The target is a SPOR domain-containing protein.

Target sequence: MVGNLNLDPSLTTQFSILKKGSFKSCHIYLPGLPKPVGAIAYGGRYYSCVRFYTDFDSAQRGAQRLIERGNPILLTQVPKGLILWVFEPDARVA

Starting minibinder: QFFEFDEEKLLELLIYMKDKPDEAYKIFKKIGFIGFLPLIKKSKEIIKELIEFLEDNDDRFFDEDDNKFLNFYVYLLSLLDNQ

Co-folded model of the target and the binder:
């Protein structure tokens, strides 16, 4: 099932937080949105920012909910929290 | 251009914004930050102060329905990370 990311939740019970330098910041256009949004490029994919969290447990729960809906996600660390990013298959680089 | 803003005046504005975050939110929701970007990009102090301001007021600025300020925040982080 290439491209299907409705994954078994047990495969996502521990989320790696991406380190600085392992991804590239950019902007992307999404269908139906007239303005570009902040994104990261990682592993040949583009991810848009979804939410900021002040604690890891909340970030894990938010990430898990997206994964259960079939959305690949990433977490990145910032000084006062974590950013949750979601894969955007229809992204066009701005 | 019609405002003669420099780094010192922008820092003074940031102090005012910290005192009145509801008014800051209303203003920047309407006008955004694009007009200030050339000045913001010149000063690591201003970038750091804006990052801290947004993080300290995340409940107000990081709206789940409109990621405009979250997008701006991640852009500010990228400016620091390039050095």
């Amino acid at each position: 099932m290439v491209g299907n990311l409705n994954l078994d939740p047990s495969l996502t019970t521990q989320f790696s937080i991406l380190k600085k330098g392992s991804f590239k910041s950019c902007h992307i256009y999404l269908p139906g949105l007239p303005k570009p949004v902040g994104a990261i490029a990682y592993g040949g994919r583009y991810y848009s920012c979804v939410r900021f969290y002040t604690d890891f447990d909340s970030a894990q729960r938010g990430a898990q909910r997206l994964i259960e809906r079939g959305n690949p996600i990433l977490l990145t660390q910032v000084p006062k929290g974590l950013i949750l990013w979601v894969f955007e298959p229809d992204a066009r680089v701005a | 251009q019609f405002f003669e803003f420099d780094e010192e005046k922008l820092l003074e504005l940031l102090i005012y914004m910290k005192d009145k975050p509801d008014e800051a939110y209303k203003i920047f929701k309407k006008i955004g930050f694009i007009g200030f970007l050339p000045l913001i990009k010149k000063s690591k102090e201003i970038i750091k102060e804006l990052i801290e301001f947004l993080e300290d007021n995340d409940d107000r600025f990081f709206d789940e329905d409109d990621n405009k300020f979250l997008n701006f925040y991640v852009y500010l982080l990228s400016l620091l990370d390039n050095q």

Every structure and every effect on binding described here is a computational prediction, not a measurement.

## Variant 1

Is E55D/D56Q, in the binder's helix 4, worth making? Probably not; binding is predicted to fall.

In the starting design, which is the first baseline, binder Glu55 rests against target Lys80 and binder Asp56 forms a salt bridge with it. Shortening one acid and neutralizing the other may weaken that attraction, but the variant cannot be placed reliably on the target.

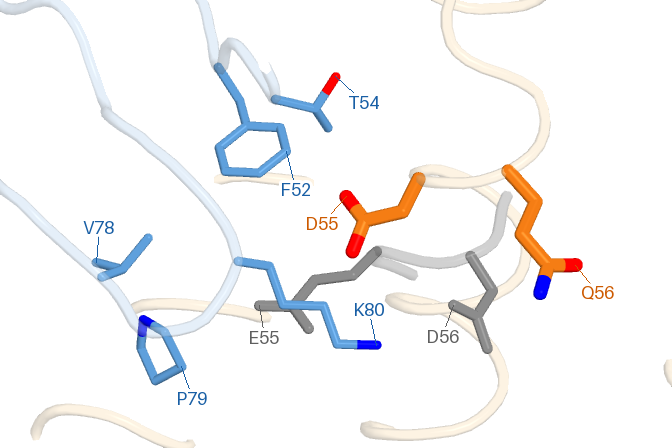
E55D/D56Q near target Pro79 and Lys80, with old side chains gray, new ones orange and target residues blue. Dashes in these pictures mark polar contacts in a single prediction; the discussion ignores those that don't recur across predictions.

## Variant 2

Is L70I/Y73F, in helix 5, worse at binding than the baseline? Yes, it is predicted to be worse.

Binder Leu70 lies against target Cys49 and Arg51, and binder Tyr73 against target Phe52 and Ile83. The swaps move a branch point and remove a hydroxyl. Either could disturb the fit, though the new contacts are uncertain.

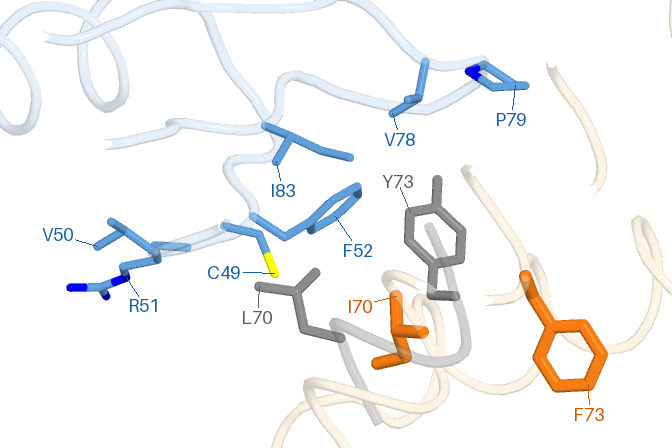
L70I/Y73F overlaid on the baseline pose, near target Cys49, Arg51, Phe52 and Ile83.

## Variant 3

Does E55F strengthen binding? No, modelled binding gets weaker.

An aromatic ring replaces the binder acid beside target Lys80, and no dependable pose emerges. This lysine-bearing region plausibly suits a negative charge better than a bulky hydrophobe.

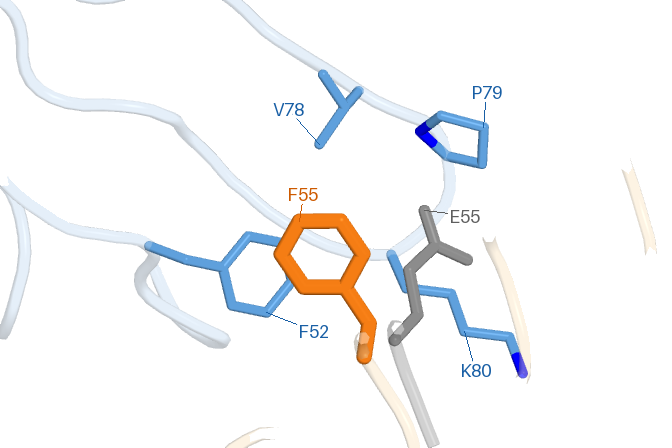
E55F overlaid on the baseline pose, near target Pro79 and Lys80.

## Variant 4

Which better describes D56W/L70Y/D81W, a stronger binder than the baseline or a weaker one? A weaker one, by prediction.

Large rings replace the binder's salt-bridging Asp56, its packed Leu70 and its helix 5 Asp81, which touches target Lys20. Crowding or lost charge could be responsible, but the bound arrangement is unresolved.

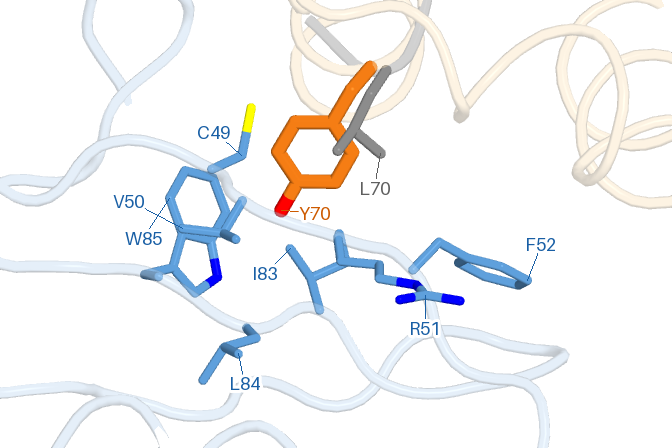
L70Y overlaid on the baseline pose, near target Cys49, Arg51 and Trp85.

## Variant 5

Is D56E/E64V/N71K likely to hurt the interaction? No, it is expected to stay about the same, and the baseline is kept.

As the binder shifts, its residue 56 trades the salt bridge with target Lys80 for a backbone hydrogen bond. Its loop residue 64 still touches target Arg51 but loses their charge pairing. In helix 5, residue 71 lets go of target Val37 and Gly38. New contacts, from binder Glu55 to target Pro79 and binder Asp58 to target Lys80, may compensate.

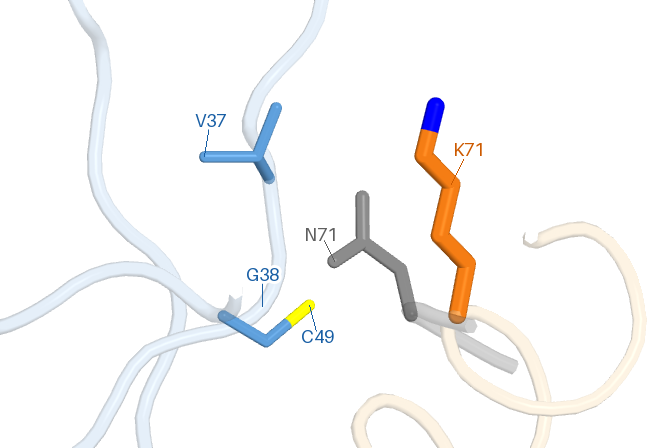
N71K near target Val37, Gly38 and Cys49.

## Variant 6

Is E55D/N67G/D81E a gain, a loss or a wash? A predicted loss.

The binder acids beside target Lys80 and Lys20 keep their charge but change length. Binder Asn67 only grazes target Cys49 and Val50, though glycine there could loosen helix 5. Without a trustworthy pose, the cause stays open.

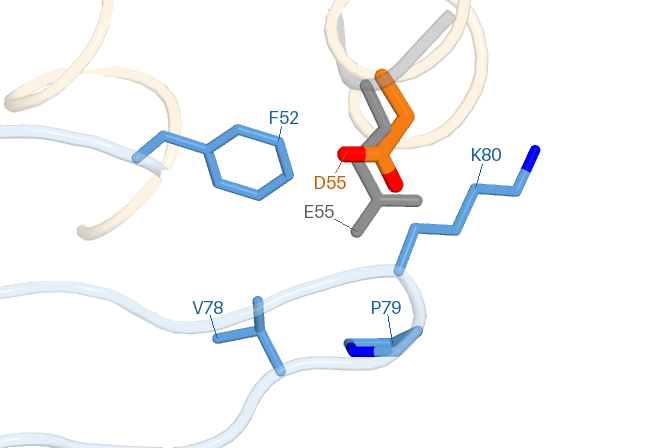
E55D overlaid on the baseline pose, near target Pro79 and Lys80.

## Variant 7

Would D58N/F62V/Y73W be worthwhile? Probably not; weaker binding is predicted.

Binder Asp58 in helix 4, Phe62 in the following loop and Tyr73 all meet target Phe52. Removing one ring and enlarging another may spoil that cluster, although the variant's placement is too uncertain to tell.

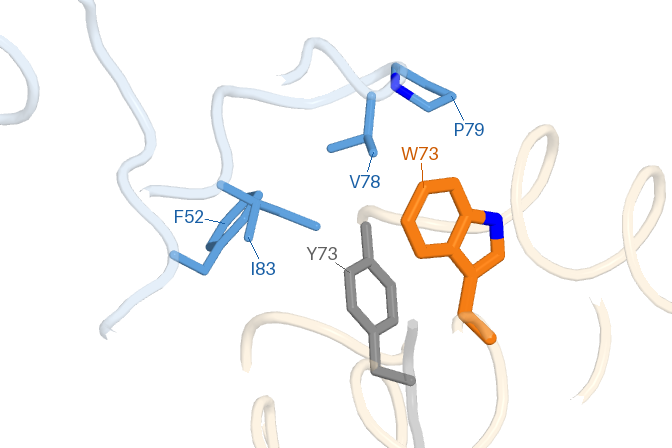
Y73W near target Phe52 and Ile83.

## Variant 8

Does N67V/Y73M bind worse than the baseline? Yes, according to the prediction.

Valine, a poor helix former, replaces the binder's lightly engaged Asn67, while flexible methionine replaces the ring against target Phe52 and Ile83. No reliable pose results. Every variant so far that alters Tyr73 fares worse, but none alters it alone.

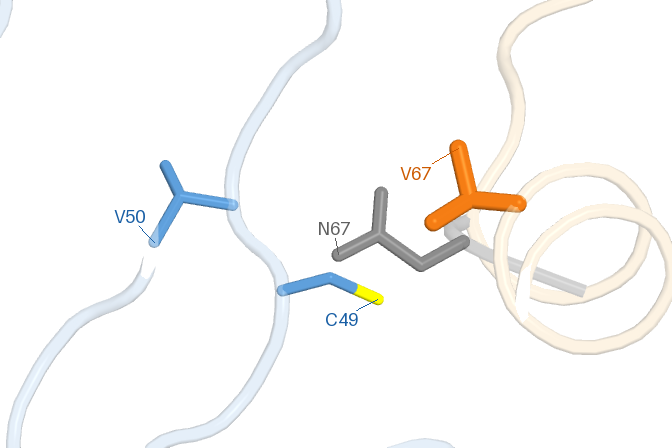
N67V overlaid on the baseline pose, near target Cys49 and Val50.

## Variant 9

Does N71S/V74I, in helix 5, tighten binding? No, it is computed to weaken it.

Binder Asn71 touches target Val37 and hydrogen-bonds to the Gly38 backbone, while binder Val74 sits against target Trp85. Serine may be too short or isoleucine too large; the new contacts cannot be established.

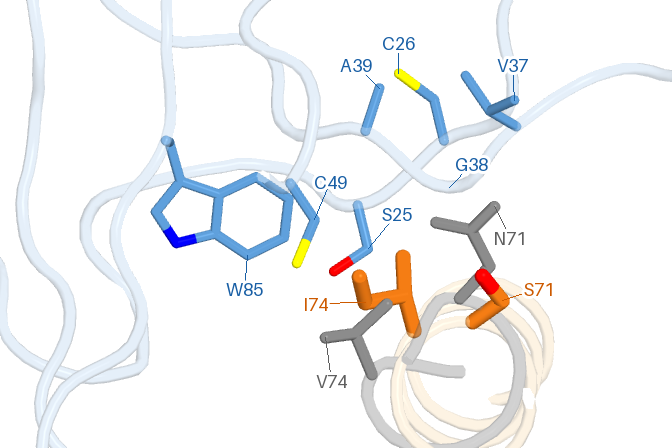
N71S/V74I near target Val37, Gly38 and Trp85.

## Variant 10

Is D58L/S78V a stronger binder than the baseline or a weaker one? A far stronger one, as modelled, and it becomes the baseline.

In helix 5, binder Ser78 only brushes target Ser25, whereas Val78 settles against Ser25, Cys26 and His27 on a target strand. Binder residue 58 keeps its contact with target Phe52, now without a charge. The added nonpolar packing, the removed acid or both may account for the gain.

The pose also shifts. Binder Glu55 now pairs with target Lys20 and touches Pro79, and binder Asp59 meets target Lys80. Binder Asp56 loses its salt bridge, and Tyr73 leaves target Phe52.

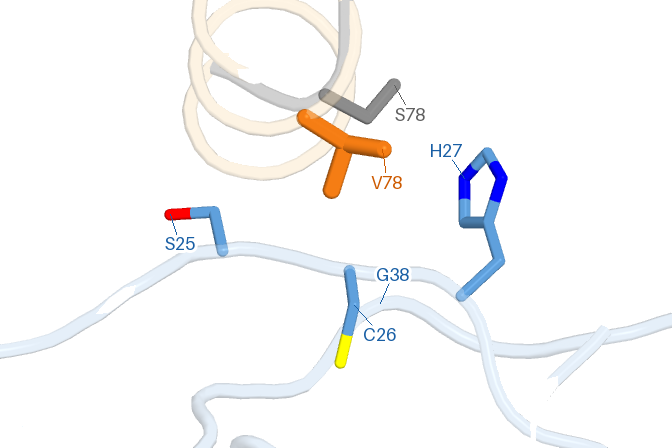
S78V near target Ser25, Cys26 and His27, with the old binder overlaid on the new pose.

## Variant 11

Is L58D/D59L likely to harm the interaction? Yes, a large loss is predicted.

The binder's restored Asp58 only skims target Phe52 and Thr54. Its neighbor in helix 4, residue 59, keeps target Phe52 but loses Lys80, and binder Glu64 loses its salt bridge to target Arg51. An acid seems better placed at 59 than at 58, though the effects are not separated.

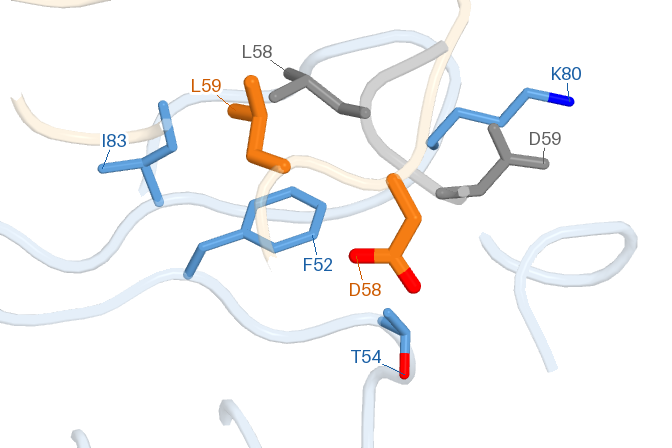
L58D/D59L near target Phe52, Thr54 and Lys80, with the old binder overlaid on the new pose.

## Variant 12

What about D56V/F62L: gain, loss or wash? A computed wash, so neither swap is kept.

Binder Val56 leans on target Pro79, which the aspartate hardly reached, and binder Leu62 preserves the contact with target Phe52. The salt bridge from binder Glu64 disappears, suggesting that neither it nor a ring at 62 is essential.

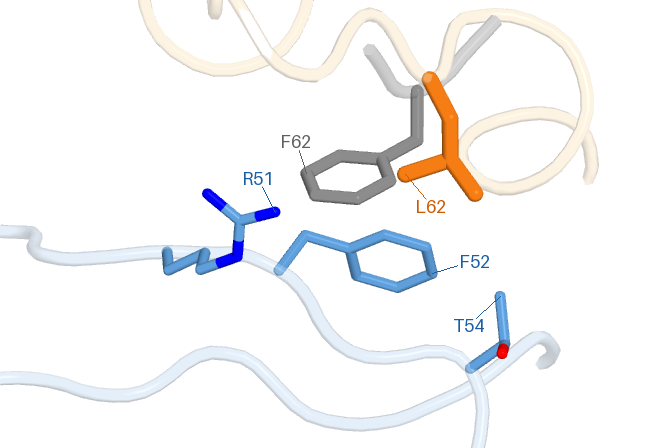
F62L near target Arg51, Phe52 and Thr54.

## Variant 13

Is D56Q/D59V/L77S worth adopting? Probably not; predicted binding falls sharply.

Binder Asp56 and Leu77 have only marginal target contacts, while binder Asp59 lies against target Phe52 and Lys80. Losing that acid may matter, as may losing a helix-favoring leucine from helix 5, but there is no credible pose to check.

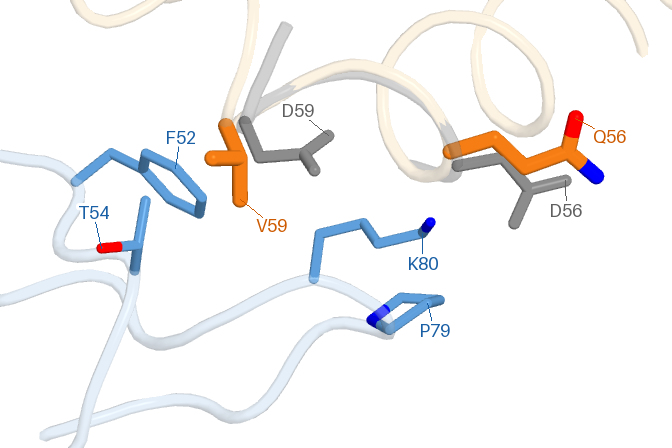
D56Q/D59V overlaid on the baseline pose, near target Phe52, Pro79 and Lys80.

## Variant 14

Is Y75D, in helix 5, worse than the baseline? No, predicted binding is about equivalent, and the baseline stands.

Binder Tyr75 scarcely reaches target His27, whereas aspartate hydrogen-bonds to it. The bond may only repay the cost of drawing a charged group away from water.

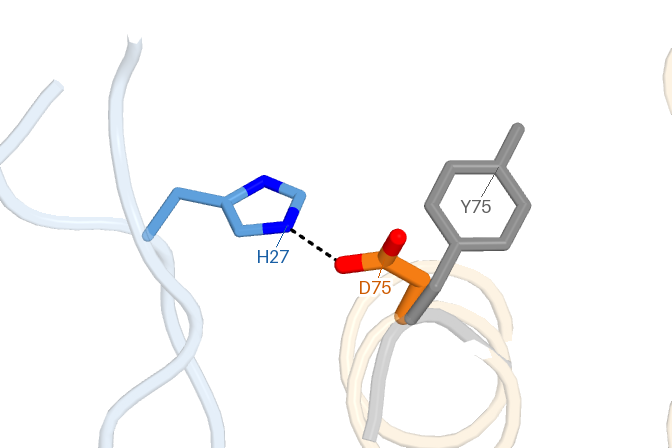
Y75D beside target His27.

## Variant 15

Does S43D/F62L/L77E strengthen binding? No, it is predicted to become far weaker.

Binder loop residue 43 still has no lasting target contact, residue 62 still meets target Phe52, and residue 77 still grazes target Ser25. Binder Glu64 loses its salt bridge, but variant 12 tolerates both that and F62L. The contacts do not explain the drop; the new acids might instead unsettle the binder's own fold.

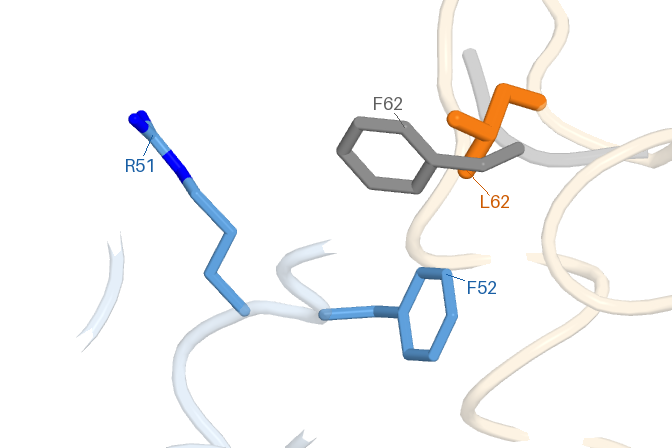
F62L near target Arg51 and Phe52.

## Variant 16

Which describes E55D/Y75D/L79Y, stronger or weaker than the baseline? Stronger, by prediction, and all three swaps join the baseline.

Binder Asp55 keeps target Pro79 but gives up the salt bridge to Lys20. Binder Asp75 hydrogen-bonds to target His27, and Tyr79 in helix 5 rests against the same histidine, where leucine made no stable contact. Since Y75D alone changes little, the gain probably needs at least one of the other swaps.

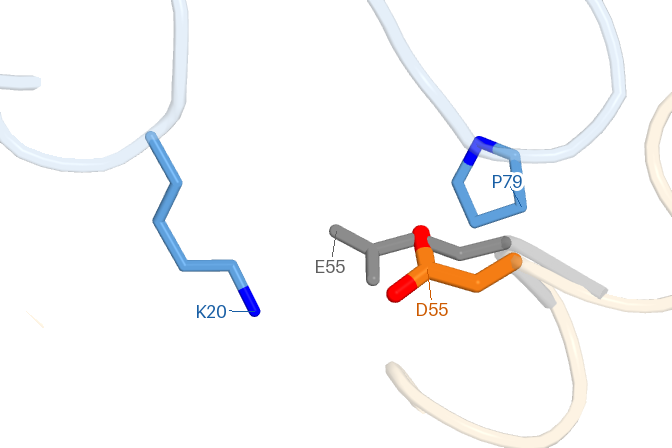
E55D near target Lys20 and Pro79.

## Variant 17

Is L58G likely to hurt the interaction? No, it is predicted to help, and the swap is kept.

Binder Leu58 lies against target Phe52, whereas glycine only brushes Phe52 and Lys80. Binder Glu64 also stops packing against target Arg51, and binder Asp81 loses a hydrogen bond to target Ser25. These losses do not explain a gain. Glycine may let this part of helix 4 adjust, and leucine's bulk appears unnecessary.

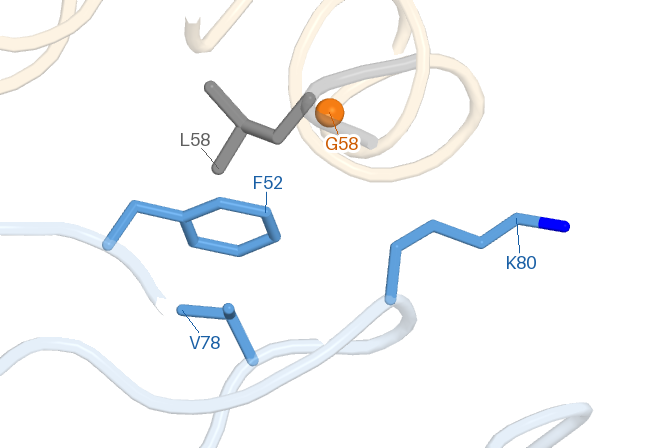
L58G near target Phe52, Val78 and Lys80.

## What this target wants

The best design is variant 17, which carries E55D/D58G/Y75D/S78V/L79Y relative to the start. It is predicted to bind far better than the starting design, with a confidently modelled interface.

Final sequence: QFFEFDEEKLLELLIYMKDKPDEAYKIFKKIGFIGFLPLIKKSKEIIKELIEFLDDNGDRFFDEDDNKFLNFYVDLLVYLDNQ

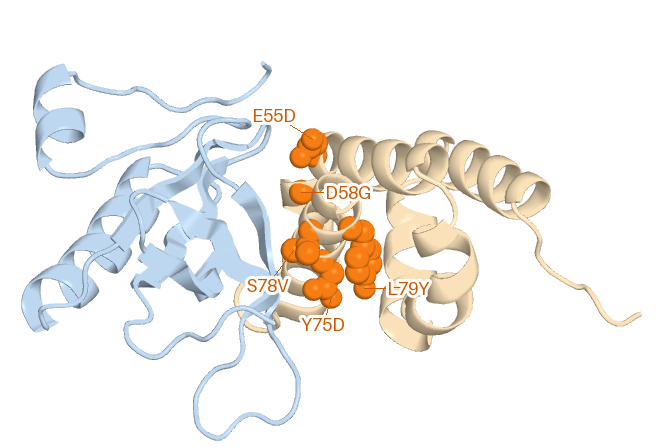
The final complex, with the target pale blue, the binder pale orange and side chains that differ from the start as orange spheres.

The predictions favor a largely nonpolar face of helix 5 laid across the target's strands. Binder Leu70 meets target Cys49, Arg51, Phe52 and Ile83; binder Tyr73 meets Ile83; binder Val74 meets Gly38, Cys49 and Trp85; and binder Val78 covers Ser25 through His27. Polar binder side chains border this face, with Asn67 and Asp81 hydrogen-bonding to the backbones of target Val50 and Ser25, and Asp75 to target His27. Tyrosine at binder position 79 belongs to a favored combination, though its own contribution is unclear.

Elsewhere on the binder, the predictions favor acids at 55 and 59, beside target Pro79 and Lys80, glycine over leucine at 58, and a hydrophobic residue at 62 against target Phe52. Individual salt bridges appear dispensable.

They argue against phenylalanine at binder position 55. More tentatively, because these swaps come in groups, they disfavor reshaping Leu70, Tyr73 or Val74, returning an acid to 58, making 59 hydrophobic, or making 77 polar.